# Editing a minibinder against a YtzH-like protein

The target is a YtzH-like family protein from Bacillaceae.

Target sequence: MSLTHNNQVQLLEDILNNHLEDCCGTVSECQQLERLVQSLLGNQAIPEQMQPLLENIYAYCQEGCQSNDLNNHIHSNQEQLSQWVGEIDTYSALL

Starting minibinder: SIEDVLEKISYKIMKGKLYIFIPEFKLNLSKEKLKKIFDKKAEEIAKKVSKKTGKKAILITGAEFDENGYPEPLIYDLLNQ

Modelled complex:
Amino acid sequence: MSLTHNNQVQLLEDILNNHLEDCCGTVSECQQLERLVQSLLGNQAIPEQMQPLLENIYAYCQEGCQSNDLNNHIHSNQEQLSQWVGEIDTYSALL
Amino acid sequence: SIEDVLEKISYKIMKGKLYIFIPEFKLNLSKEKLKKIFDKKAEEIAKKVSKKTGKKAILITGAEFDENGYPEPLIYDLLNQ
Repeated sequence: MSLTHNNQVQLLEDILNNHLEDCCGTVSECQQLERLVQSLLGNQAIPEQMQPLLENIYAYCQEGCQSNDLNNHIHSNQEQLSQWVGEIDTYSALL
Repeated sequence: SIEDVLEKISYKIMKGKLYIFIPEFKLNLSKEKLKKIFDKKAEEIAKKVSKKTGKKAILITGAEFDENGYPEPLIYDLLNQ
């Protein structure tokens, strides 16, 4: 039973919030996050207004998956992570 | 190898749920066999987490693959008592 797009958005937000709070992750988590964002980018049920946000998060995920110091990558992106979570909250409240 | 994949499985507890993340892999095994292997590994993780947290772990989503053939996370609820 595959995740719905609403569940995918919630998982995305939960992982990004966890990156904000704990500043740590694993390569497997980062790969899952990348796949999650890629799935959302291909889903027509996702508002077009979310496309730039998802593209920015996708780039963050790609850099994280290729990073030799993932925790430093997460730490270096704290301000952007905070902004992205806020944007997700904004769009989720409108849906 | 499957052993290498299993060692790279990670997890997090977020908002009262246990999320188990499967790495990307290239293995010559059927999806049905992989699901059984991942379900078994996830149950082992859930039991350890349940023991450490004192919470009951209830399966929400077992091993699945998305439309592109990539594994989705396995998910357990973590409930008090």

All structures and binding outcomes here are computed predictions, not measurements.

## The central strands and the target's N-terminal tail

Step 1 is Lys15Ala + Phe21Ile. The binder's Lys15 forms a salt bridge with target Asp14, while Phe21, on the second strand, rests against target Ile15, Ser28, Glu29 and Gln32. The variant is a poorer predicted binder than the start, with no reliable placement on the target. Isoleucine may not cover the surface that the flat ring does, but the removed charge could matter too.

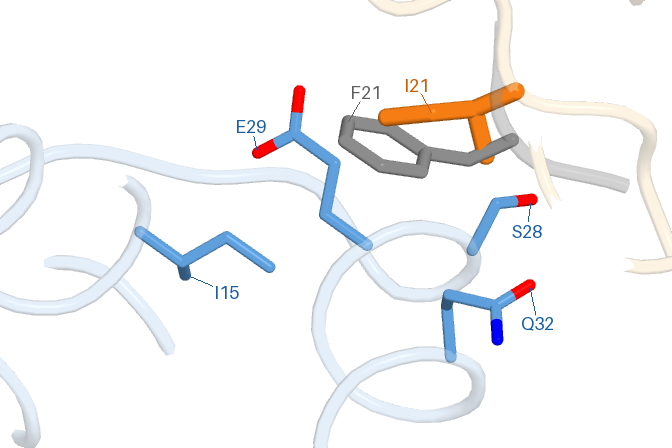
Phe21Ile beside target Ile15, Ser28, Glu29 and Gln32, with the old side chain gray, the new one orange and target residues blue. Dashes in these pictures mark polar contacts in a single prediction; some don't hold up in repeat predictions, and the text doesn't count them.

Step 2 tries Glu64Asn + Pro73Ile. Binder loop residue Glu64 hydrogen-bonds to the backbone of target Met1, and Pro73, on the fourth strand, touches target Leu3, Leu11 and Gln32. This pair gives a better predicted binder and is carried forward. Asn64 only grazes Met1, and Ile73 lies against Gln32. The binder's Ile22 gains a backbone hydrogen bond to Gln32, while Met14 and Pro71 each lose a contact. Isoleucine may suit the strand better than proline, though neither edit is tested alone.

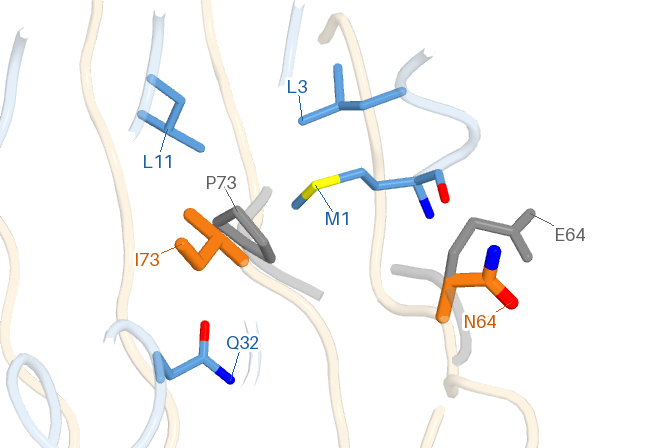
Pro73Ile and Glu64Asn with target Met1, Leu3, Leu11 and Gln32.

Step 3 combines Met14His + Thr61Met. On the binder's first strand, Met14 leans on target Ile15 and Asn18; on the third, Thr61 just brushes target Met1. The result is a far poorer predicted binder than the best design so far. His14 contacts target Asp14, Asn17 and Asn18 and hydrogen-bonds to the Asp14 backbone, while Met61 reaches target Leu3. Binder Tyr19 also bonds to Asp14, but Lys15 loses its salt bridge there. The new polar contacts may be poor compensation for leaving hydrophobic Ile15.

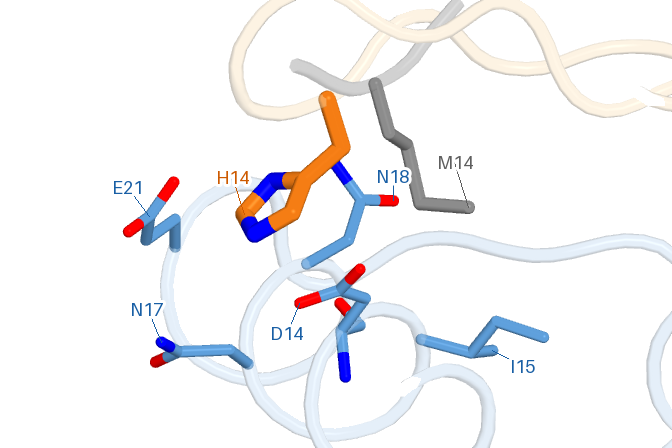
Met14His among target Asp14, Ile15, Asn17 and Asn18.

Step 4 pairs Thr61Met + Glu72Asn. Both old binder residues lightly touch target Met1, and Glu72 also skims target Gln32. Predicted binding is better, so this becomes the best design so far. Met61 lies along target Met1, Ser2 and Leu3, and Asn72 makes a backbone hydrogen bond to Gln32. A long, flexible, nonpolar side chain plausibly suits that tail. Since Met61 appears here too, histidine is the likelier cause of the decline in step 3.

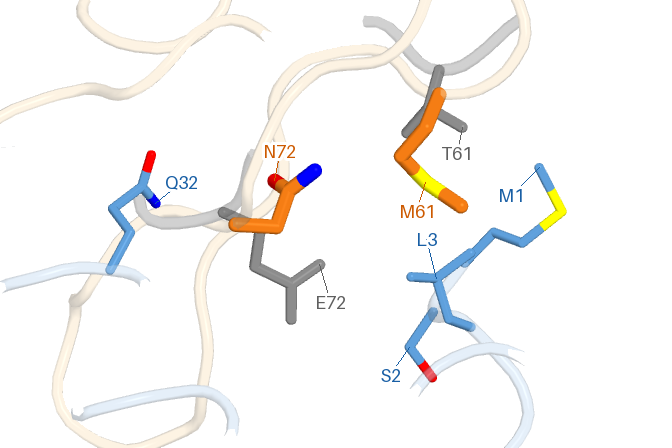
Glu72Asn and Thr61Met near target Met1, Ser2, Leu3 and Gln32.

Step 5 puts Ile20Gln + Phe21Asn into the binder's second strand. Ile20 has only glancing contact with target Gln32, and Phe21 now sits against target Ser28 and Glu29. The variant is a much poorer predicted binder, and its position on the target is uncertain. Two polar replacements probably sacrifice hydrophobic packing, at the interface or within the binder itself.

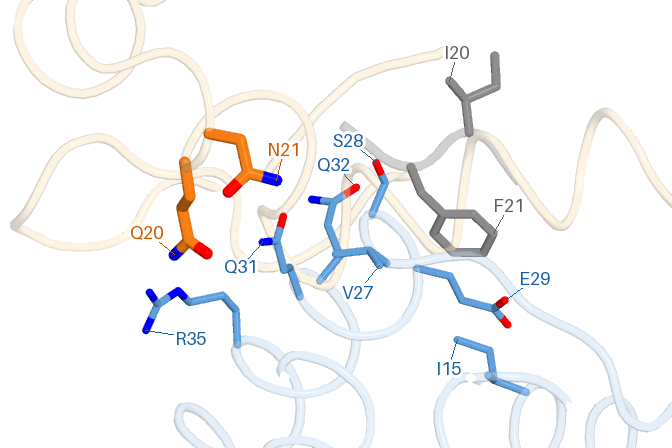
Phe21Asn and Ile20Gln, laid onto the earlier design's pose, near target Ile15, Ser28, Glu29 and Gln32.

Step 6 makes Met61Ile + Asn64Lys. The binder's Met61 spans the target's first three residues, whereas Asn64 scarcely meets target Met1. Together the edits yield a poorer predicted binder. Ile61 retains only target Leu3, and Lys64 brushes target Ser2. The shorter, branched isoleucine may follow the tail less well, although the added positive charge could also contribute.

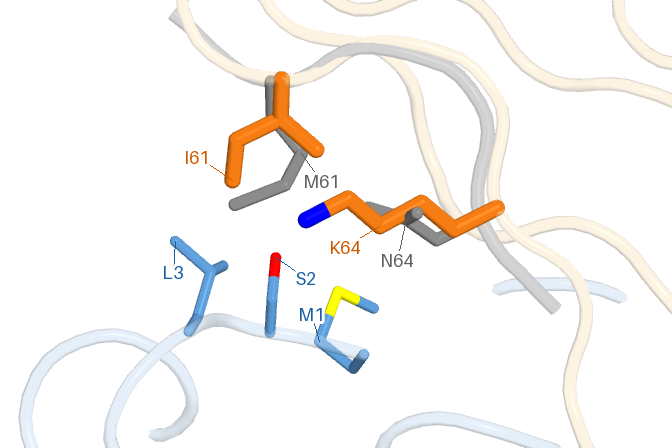
Met61Ile and Asn64Lys beside target Met1, Ser2 and Leu3.

## The first strand and the target's Cys24–Glu29 stretch

Step 7 is Lys8Ile + Lys12Leu. Lys8, in the binder's first helix, hydrogen-bonds through its backbone to target Ser28. Lys12, on the first strand, forms a salt bridge with target Glu29 and hydrogen bonds with target Asn18 and the Cys24 backbone. Predicted binding is far poorer, and no dependable complex emerges. Leucine can make none of the bonds formed by Lys12's amino group, a likely cost, though position 8 changes as well.

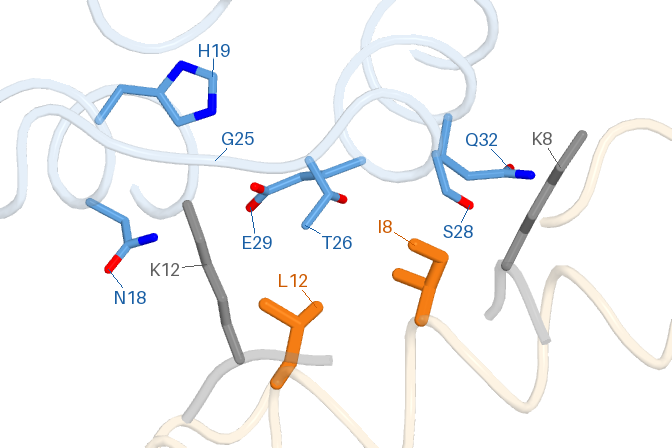
Lys12Leu and Lys8Ile with target Asn18, Thr26, Ser28 and Glu29.

Step 8 tests Lys8Gln + Ser10Ala. Alongside Lys8's backbone bond to target Ser28, the binder's Ser10 touches and hydrogen-bonds to target Thr26. This too is a much poorer predicted binder, without a trustworthy pose. Glutamine can in principle keep a backbone bond, so suspicion falls on the lost serine hydroxyl, but the edits are not separated.

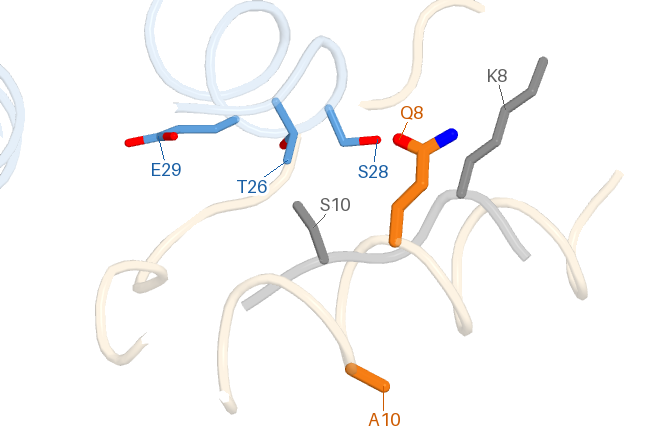
Ser10Ala and Lys8Gln, overlaid on the earlier design's pose, by target Thr26, Ser28 and Glu29.

Step 9 brings Lys12His + Ile60Val. Binder Lys12 links target Asn18, Cys24 and Glu29, while Ile60, on the third strand, has no consistent target contact. The variant falls far behind the best design so far as a predicted binder and cannot be docked with confidence. Histidine is polar, but shorter than lysine and mostly uncharged, so it probably cannot maintain that network. Valine could also loosen the binder's own packing.

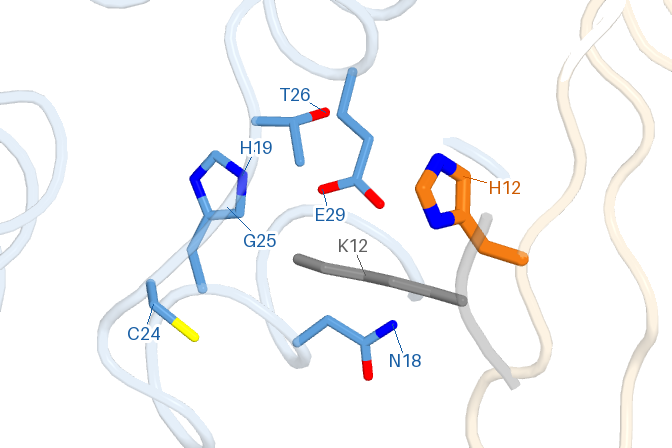
Lys12His facing target Asn18, Cys24 and Glu29.

## The fourth strand and the first helix

Step 10 introduces Tyr70Gln + Ile73Lys. The binder's loop residue Tyr70 rests against target Arg35, and Ile73 against target Gln32. A far poorer predicted binder results, with no well-defined binding position. Lysine would put a charge near hydrophobic target Leu11 and Ile15, and glutamine removes the ring beside Arg35; either could be responsible.

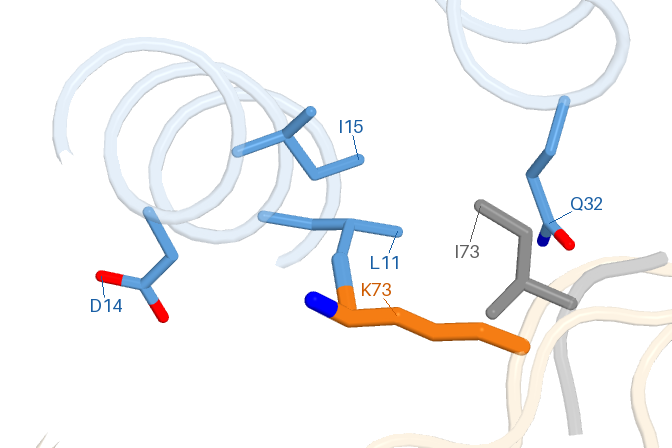
Ile73Lys near target Leu11, Asp14, Ile15 and Gln32.

Step 11 is Lys8Glu + Asp77Glu. Binder Lys8 has its backbone bond to target Ser28, and Asp77, on the fourth strand, makes no lasting target contact. The variant is a better predicted binder and takes over as the best design so far.

Glu8 keeps the same bond and Glu77 still has no steady partner, but the pose shifts. Binder Ser10 gains a hydrogen bond to target Ser28, Phe21 regains target Ile15, and Asn64 bonds to the target's Gln32 backbone. Meanwhile, binder Glu24 and Tyr70 lose their salt bridge and packing, respectively, with target Arg35, and Met61 leaves target Ser2. The edited residues' own contacts do not explain the gain. Still, lysine is evidently dispensable at position 8, which points toward Lys12Leu and Ser10Ala in steps 7 and 8.

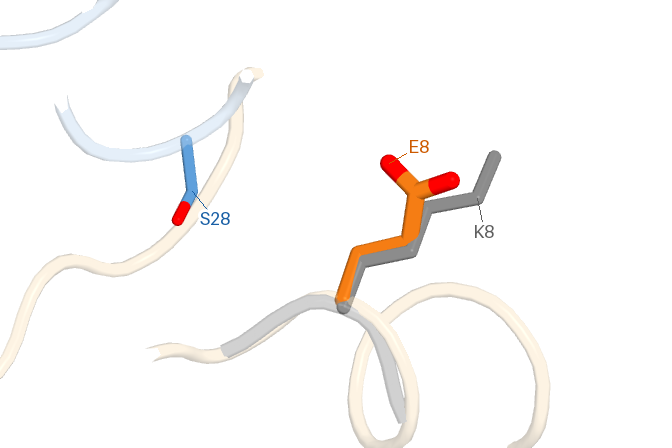
Lys8Glu next to target Ser28.

## Across the sheet and the loop after the third strand

Step 12 applies Phe21Ala + Met61Ala. In the shifted pose, binder Phe21 covers target Ile15, Ser28, Glu29 and Gln32, with a backbone bond to Ser28, and Met61 touches target Leu3. The trimmed design is a much poorer predicted binder, lacking any convincing placement. Two methyl groups probably leave gaps where the large side chains sat.

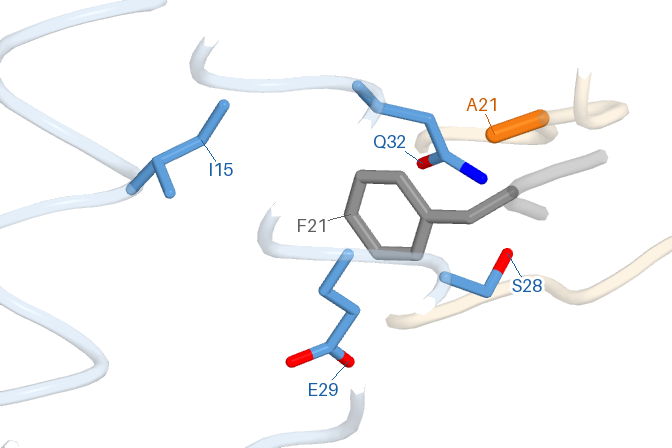
Phe21Ala beside target Ile15, Ser28, Glu29 and Gln32.

Step 13 tries Met14Phe + Asn64Phe. Binder Met14 contacts target Ile15 and Asn18. Asn64 now hydrogen-bonds to the side chain and backbone of target Gln32, bonds through its own backbone to target Arg35, and nestles against Arg35 and Leu36. As a predicted binder the variant is far poorer, and its pose is unresolved. Phenylalanine lacks asparagine's bonding amide, and at position 14 a rigid ring may fit less well than flexible methionine.

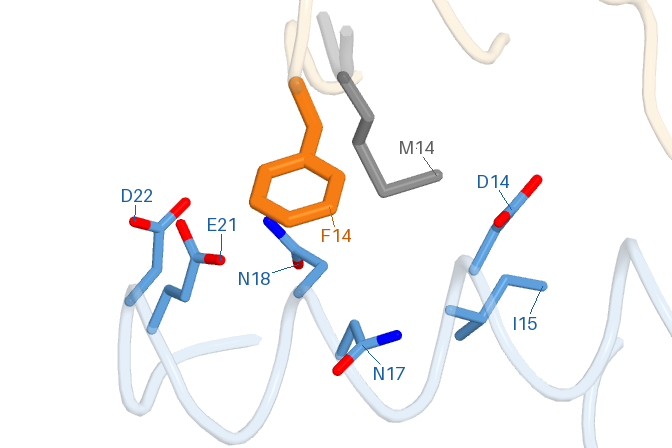
Met14Phe among target Asp14, Ile15, Asn17 and Asn18.

Step 14 combines Lys12Ser + Ile75Val. The binder's Lys12 still ties together target Asn18, Cys24 and Glu29, and Ile75, on the fourth strand, touches target Leu11. The edits make for a far poorer predicted binder. Ser12 hardly reaches Asn18 or Glu29, and Val75 only skims Leu11. Binder Ile73 picks up Leu11, but Met14 loses target Ile15 and Glu24 loses its packing with target Gln31. Both replacements seem too short, and serine, like leucine and histidine before it, lacks lysine's dependable charge.

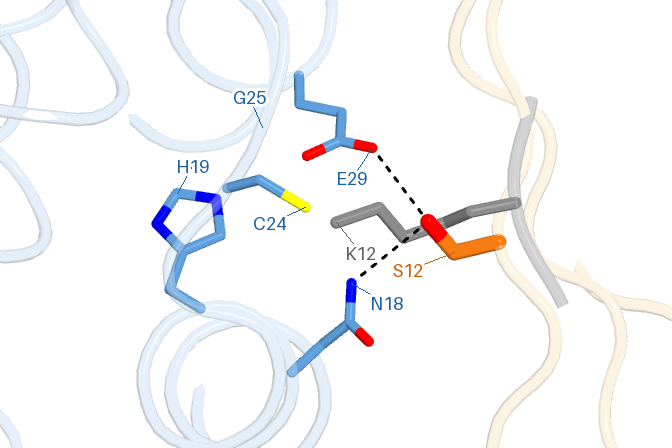
Lys12Ser facing target Asn18, Cys24 and Glu29.

Step 15 makes Ile9Leu + Phe21Glu. Binder Ile9, in the loop before the first strand, grazes target Ser28, while Phe21 occupies its patch between target Ile15, Ser28, Glu29 and Gln32. Predicted binding is much poorer, with no credible docked arrangement. Glutamate both removes the ring and would bring a negative charge close to Glu29, making it a likelier cause than the conservative leucine edit.

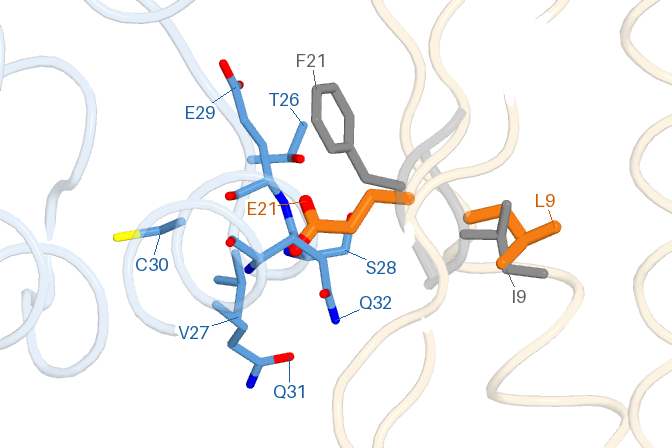
Phe21Glu and Ile9Leu, placed on the earlier design's pose, near target Ser28, Glu29 and Gln32.

Step 16 is Gly62Leu + Phe65Leu. Binder Gly62 shares a backbone-to-backbone hydrogen bond with target Met1; Phe65 touches target Ser2 and bonds through its backbone to target Arg35. The variant is about as good a predicted binder as the best design so far, and is not carried forward. Leu62 trades the hydrogen bond for packing against Met1, and Leu65 keeps the Arg35 bond but loses Ser2. Binder Lys15 gains a salt bridge with target Glu21, while Lys12 loses its packing against target Glu29. Gains and losses may roughly cancel.

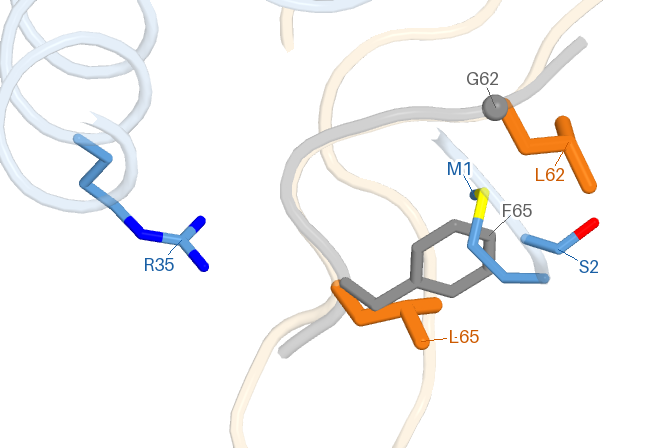
Phe65Leu and Gly62Leu with target Met1, Ser2 and Arg35.

## What this target wants from a binder

The best design overall comes from step 11 and carries Lys8Glu + Thr61Met + Glu64Asn + Glu72Asn + Pro73Ile + Asp77Glu. It is a far better predicted binder than the start, with a confidently modelled interface.

Final sequence: SIEDVLEEISYKIMKGKLYIFIPEFKLNLSKEKLKKIFDKKAEEIAKKVSKKTGKKAILIMGANFDENGYPNILIYELLNQ

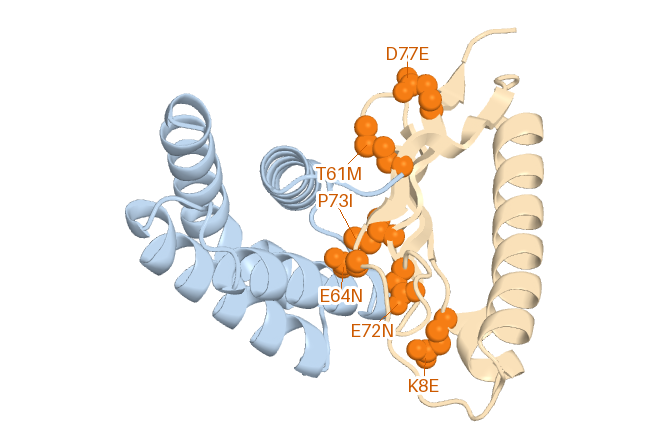
The final complex, with the target pale blue, the binder pale orange and side chains that differ from the start as orange spheres.

Every step changes two residues, so preferences at single positions are inferences. The predictions most consistently favor a long, positive lysine at binder position 12, reaching target Asn18, Cys24 and Glu29, and an aromatic phenylalanine at 21, covering target Ile15, Ser28, Glu29 and Gln32. Every variant that replaces either is a poorer predicted binder.

Around these, the predictions favor a small hydroxyl at binder position 10 for target Thr26 and Ser28, and flexible methionines at 14 and 61 for target Ile15 and Leu3. They also favor asparagines at 64 and 72 for hydrogen bonds around target Gln32 and Arg35, and isoleucines at 73 and 75 against target Gln32 and Leu11. Position 8 binds through its backbone and accepts glutamate, while 62 and 65 tolerate leucine together.

The predictions argue against shortening or neutralizing the binder's Lys12, shrinking Phe21 or making it acidic, and removing Ser10's hydroxyl. More tentatively, they disfavor rings at binder positions 14 and 64, shorter side chains at 61 and 75, and a positive charge at 73.